The binder covers a patch of strands and an adjoining loop, where charged side chains surround a proline, a glycine and a histidine. This surface belongs to the biotin carboxyl carrier protein subunit of acetyl-CoA carboxylase from a Euryarchaeota archaeon, and the binder is a nanobody.

Target sequence: MVEDTPYRVEIQDLLHAPTADRDAPGTASTAGRVEVRPPMPGRIVRVAVKPGDRVARHAPLAVLEAMKMQNEIPAPVAGHVREVRVKVGQGVLASDVLVVLEPE

Starting nanobody: QVQLQESGGGTVQPGGSLKLSCSAAPESAYLLGGMGWFRQAPGQEREFVAGIWLDDGYAYYADSVKGRFTISRDNAMNAVYLQMNSVKAEDTAVYYCAALSPSGTSLGYEGMDYWGQGTQVTVSS

Every complex here is a model, and every binding outcome is predicted from such models rather than measured. Residues are numbered sequentially along each chain, with no antibody scheme. Mutations are always in the binder, and each variant is compared with the reference, the best design so far.

Q: What does D56Q+Y60F+P102W do? In the binder's CDR2 loop, D56 hydrogen-bonds to target H80 and Y60 rests on target P51 and G52. P102, in CDR3, has no steady partner.

A: Computed binding goes down sharply, and the model cannot place the binder reliably. No one mutation can be singled out.

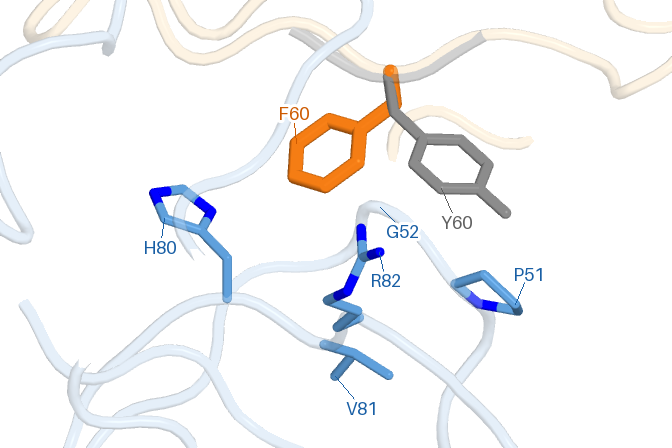
Y60F near target P51, G52 and R82, with the old side chain gray, the new one orange and target residues blue. Dashes in these pictures mark polar contacts in a single prediction; the text follows the consensus of the predictions, so the two can differ.

Q: CDR2's D55 forms a salt bridge with target R54. How does D55L fare?

A: It is expected to hurt badly, leaving no dependable pose. Leucine is similar in size but uncharged, so the lost charge pairing is the likely cause.

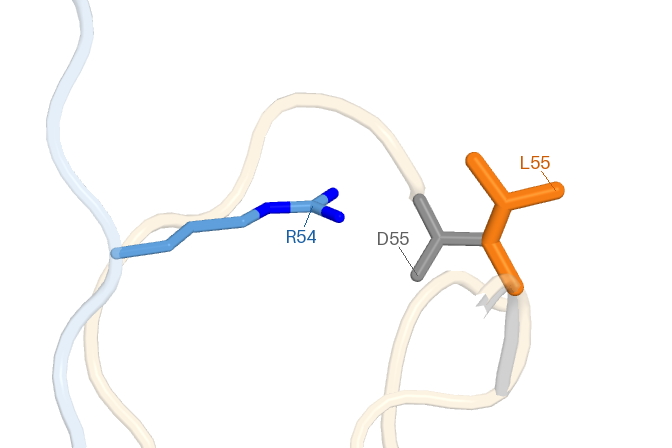
D55L beside target R54.

Q: What about D56T+Y58F+G108Y? D56 bonds to target H80, Y58 lies against target H80 and E102, and CDR3's G108 has no stable contact.

A: This is predicted to be helpful and becomes the reference. The pose shifts: T56 keeps the hydrogen bond and presses against target H80 and E104, while F58 adds target G52 and R82. Y108 covers target K50 and P51 and hydrogen-bonds to the P51 backbone. Broader packing probably explains the gain, though each mutation's share is unknown.

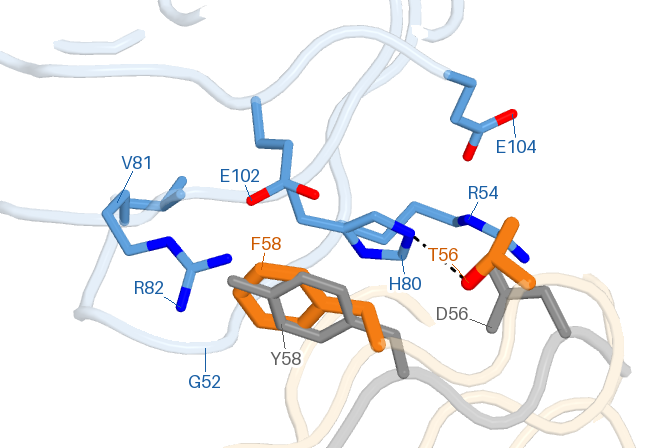
Y58F and D56T near target H80, R82, E102 and E104.

Q: CDR3's D113 has no lasting contact with the target. What happens with D113A?

A: Computed binding goes up, and the mutation is carried forward. The pose shifts, but A113 also lacks a steady partner, so direct contacts do not explain the gain.

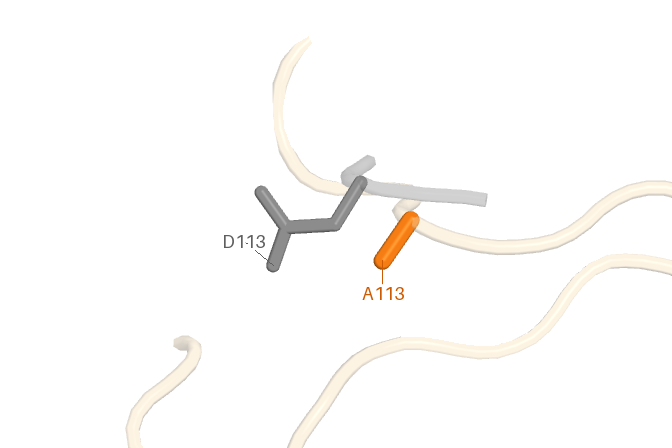
D113A, with no target residue close enough to draw.

Q: How does D55E+F58Q+L107D compare? D55 pairs with target R54, F58 meets target H80, R82 and E102, and CDR3's L107 sits on target G52.

A: It is predicted to be very harmful, with no reliable placement. Making two hydrophobic contacts polar may be costly, and the longer glutamate may fit R54 poorly.

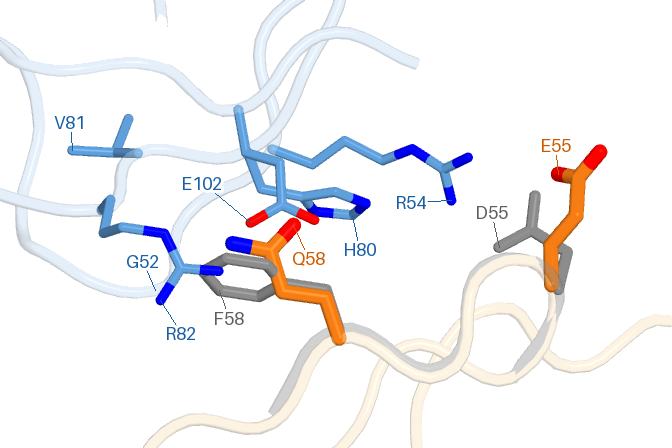
F58Q and D55E near target R54, H80, R82 and E102.

Q: What follows from T56D+F58Y+E110R? T56 and F58 both lean on target H80, and CDR3's E110 forms a salt bridge with target K50.

A: Computed binding drops steeply, and the pose is uncertain. Two mutations restore starting residues, while the third could set one positive charge against another at K50.

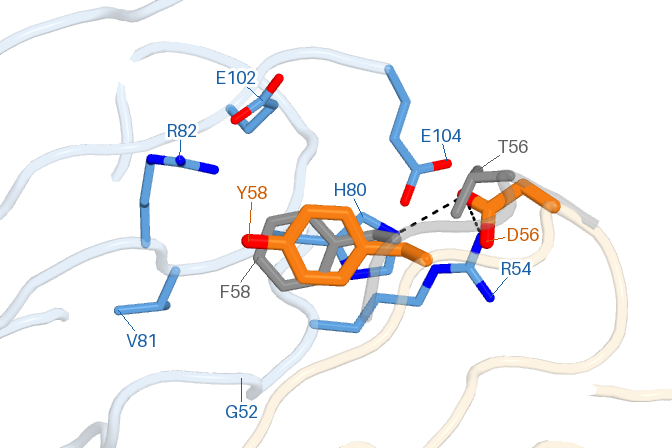
F58Y and T56D near target H80, E102 and E104.

Q: CDR3's S106 hydrogen-bonds to target D53. What does S106D do?

A: This mutation is expected to hurt greatly, and no clear pose emerges. Repulsion between two neighboring aspartates is a plausible reason.

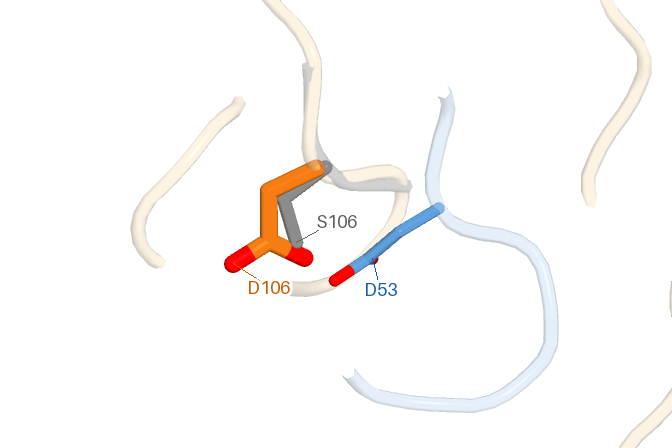
S106D beside target D53.

Q: And T56L+F58W+T105S? T56 and F58 share target H80, while CDR3's T105 hydrogen-bonds to target R54, backbone to backbone.

A: The set is predicted to be very harmful, leaving the placement unresolved. Leucine cannot make threonine's side-chain hydrogen bond, and tryptophan may crowd H80.

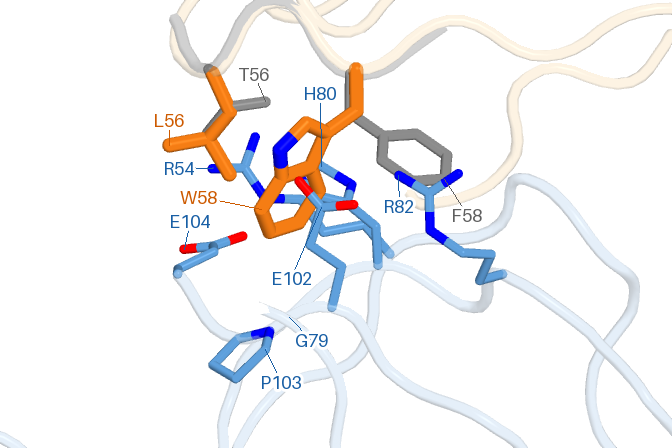
F58W and T56L near target H80, R82, E102 and E104.

Q: Y60 lies over target P51 and G52. What is the effect of Y60R?

A: Computed binding goes far down. R60 still touches both residues, although binder T56 loses target E104. These contacts explain little, but a positive charge may sit poorly near target R82.

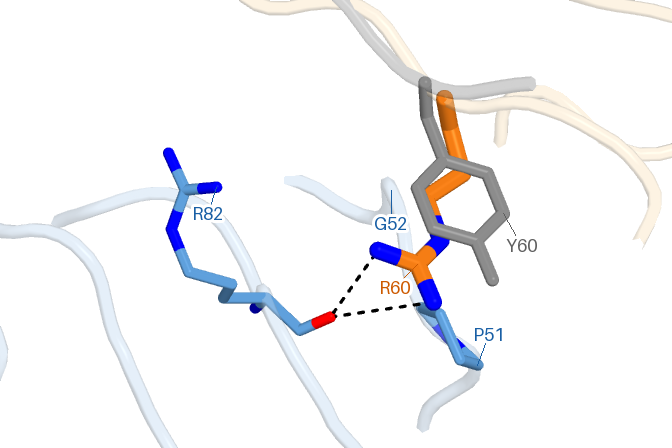
Y60R near target P51, G52 and R82.

Q: What about W53I+T105K+E110Q? Binder W53, in CDR2, hydrogen-bonds to the target's G52 backbone and rests against its R54 and H80. T105 holds the target's R54 backbone, and E110 pairs with target K50.

A: Together they are expected to hurt severely, with no trustworthy pose. Isoleucine lacks tryptophan's broad ring and its hydrogen-bond donor, and glutamine lacks glutamate's charge. Either loss could matter.

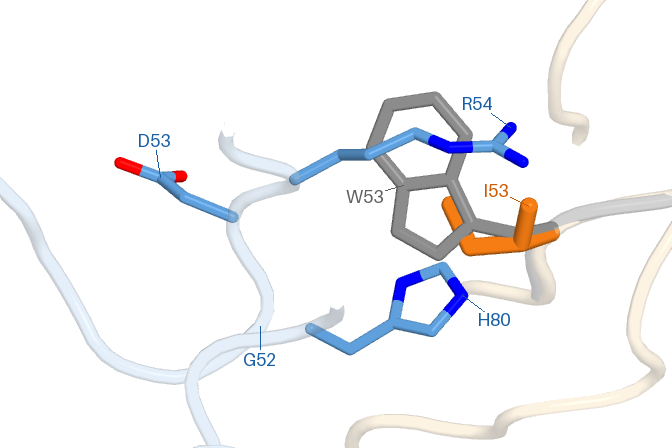
W53I near target G52, R54 and H80.

Q: How does D55P+F58Y+E110I fare? D55 and E110 pair with target R54 and K50 respectively, and F58 contacts target H80, R82 and E102.

A: Computed binding falls a long way, and the binder finds no convincing position. Removing both salt bridges is a likely cause, and proline may also distort CDR2.

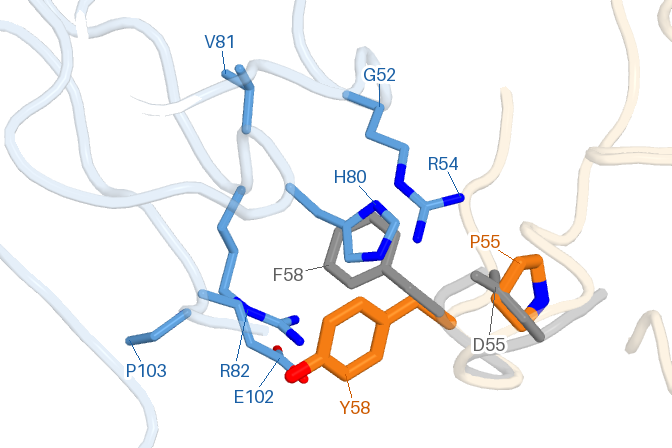
F58Y and D55P near target R54, H80 and R82.

Q: What does D55L+F58Y+Y60L do to the design? These CDR2 residues meet the target at R54, around H80, and at P51 and G52, in that order.

A: It is predicted to be highly harmful, with the pose in doubt. D55L was damaging alone in the starting design and may be enough here.

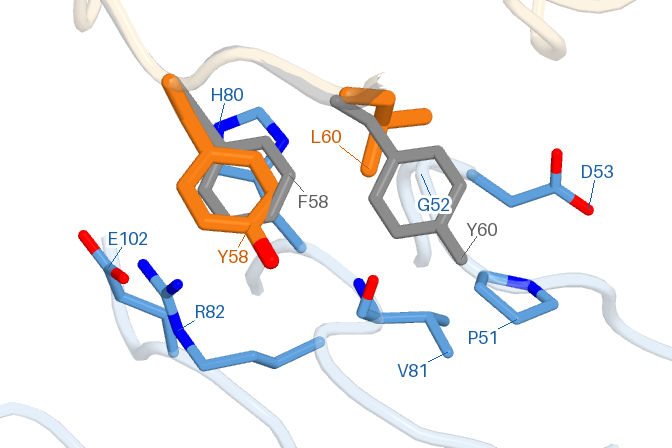
F58Y and Y60L near target P51, G52, H80 and R82.

Q: What happens with Y60I+T105S+E110P? Y60 covers target P51 and G52, T105 bonds to the target's R54 backbone, and E110 pairs with target K50.

A: Computed binding goes down, though less drastically. I60 keeps both contacts, and S105 keeps the backbone bond, which needs no particular side chain. P110 loses the salt bridge, binder T56 loses target E104, and binder L107 loses target G52, which together probably account for the decline.

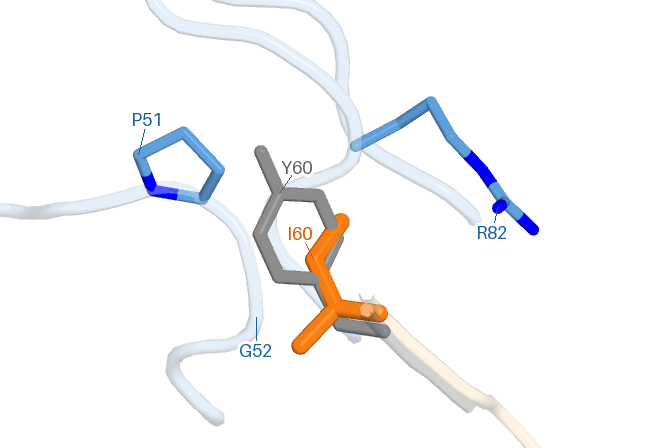
Y60I near target P51, G52 and R82.

Q: G34 in CDR1 and L100 and S101 in CDR3 have no steady target partners. How does G34A+L100A+S101R compare?

A: It is expected to help and becomes the reference. None of the new residues makes a lasting target contact, and binder S106 loses its hydrogen bond to target D53. The contacts leave the gain unexplained, though a change in loop shape is possible.

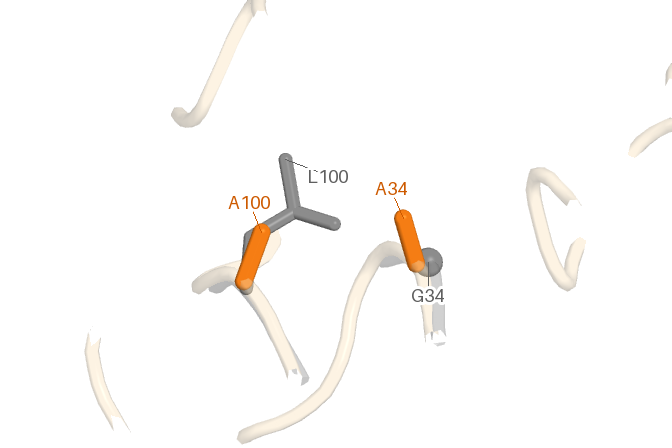
G34A and L100A, with no target residue near enough to show.

Q: What about A59E+Y60R+L107Y? CDR2's A59 only grazes target R82, Y60 rests on target P51 and G52, and L107 also touches G52.

A: The combination is predicted to be very harmful and gives no settled pose. Y60R, already costly alone, is a likely contributor.

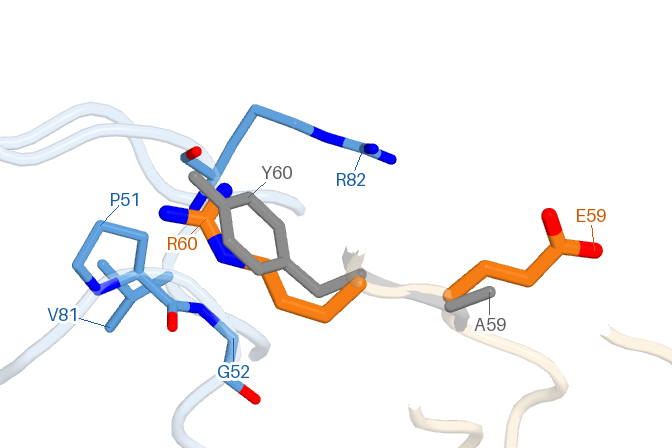
Y60R and A59E near target P51, G52 and R82.

Q: What follows from F58Q+L107N+Y108E? F58 spans target G52, H80, R82 and E102, L107 meets target G52, and Y108 holds target K50 and P51.

A: Computed binding plunges, and placement becomes unreliable. Swapping three large packing residues for polar or charged ones probably removes too much hydrophobic contact.

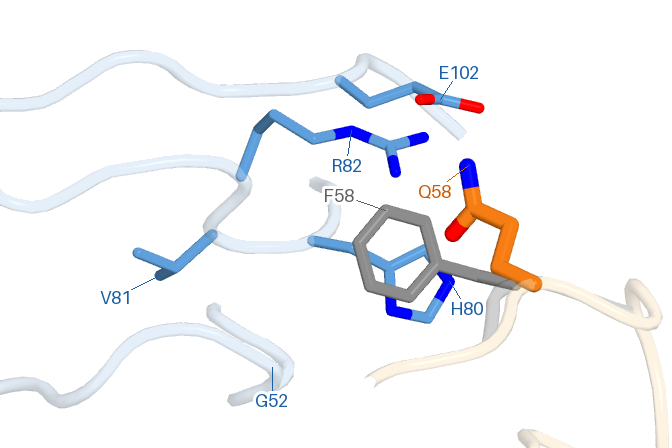
F58Q near target G52, H80, R82 and E102.

Q: Binder W53, T56 and F58 all press on target H80. What does W53D+T56G+F58W do?

A: It is expected to hurt heavily, with no dependable complex. Aspartate and glycine likely strip away packing around H80 that a larger ring at 58 cannot replace.

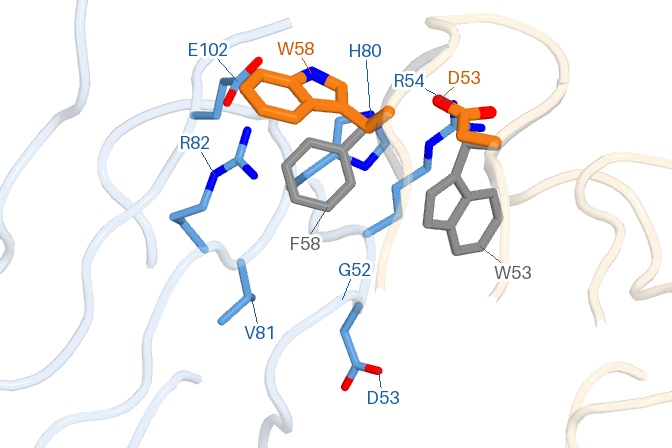
F58W and W53D near target G52, R54, H80 and R82.

Q: How does Y60L+S106L+Y108F fare? Y60 covers target P51 and G52, and S106 now just brushes target D53. Y108 lies on target K50 and P51, bonding to the latter's backbone.

A: Computed binding goes down greatly, and the pose is unclear. Phenylalanine lacks tyrosine's hydrogen-bonding hydroxyl, but either leucine could also be responsible.

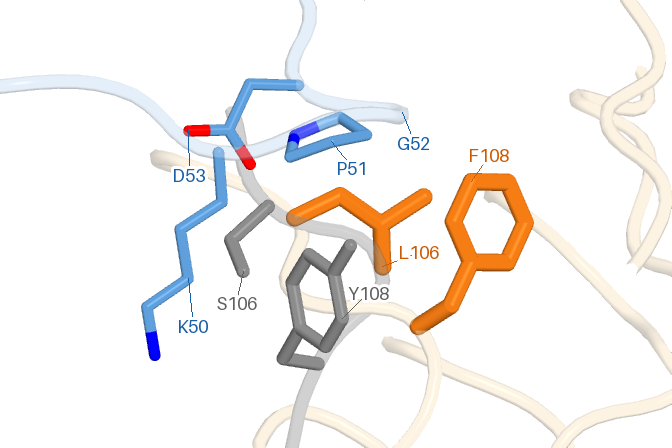
Y108F and S106L near target K50, P51 and D53.

Q: L107 sits against target G52. What does L107Y do alone?

A: It is predicted to be very harmful, with no reliable pose. Glycine lets neighbors approach the target backbone closely, so there may be no room for a rigid ring here.

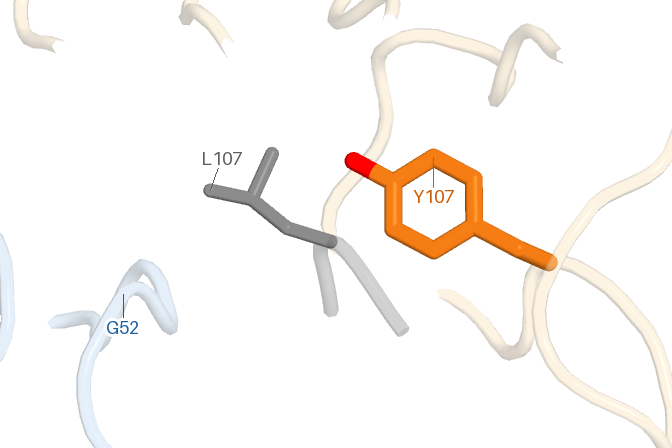
L107Y beside target G52.

The best design overall carries G34A+D56T+Y58F+L100A+S101R+G108Y+D113A. Its predicted binding is far better than the starting design's, and its interface is modelled with moderate confidence.

Final nanobody: QVQLQESGGGTVQPGGSLKLSCSAAPESAYLLGAMGWFRQAPGQEREFVAGIWLDTGFAYYADSVKGRFTISRDNAMNAVYLQMNSVKAEDTAVYYCAAARPSGTSLYYEGMAYWGQGTQVTVSS

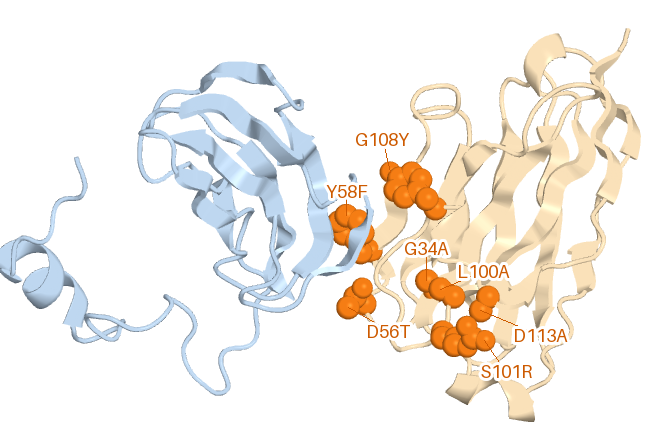
The whole final complex, with the target pale blue, the binder pale orange and side chains that differ from the start as orange spheres.

The predictions favor a binder that packs around target P51, G52 and H80 and offers acids to the nearby positive charges. In CDR2, that means tryptophan at 53, aspartate at 55 for target R54, threonine at 56 and phenylalanine at 58 around target H80, and tyrosine at 60 over target P51 and G52. In CDR3, they favor a backbone hydrogen bond from 105, leucine at 107, tyrosine at 108 and glutamate at 110 for target K50. Away from the contacts, alanine at 113 is favored, as is G34A+L100A+S101R as a group.

Single mutations give the clearest warnings: avoid trading the acid at binder position 55 for a hydrophobic residue, and avoid arginine at 60, aspartate at 106 and tyrosine at 107. The other interface preferences rest on combined mutations and are less certain.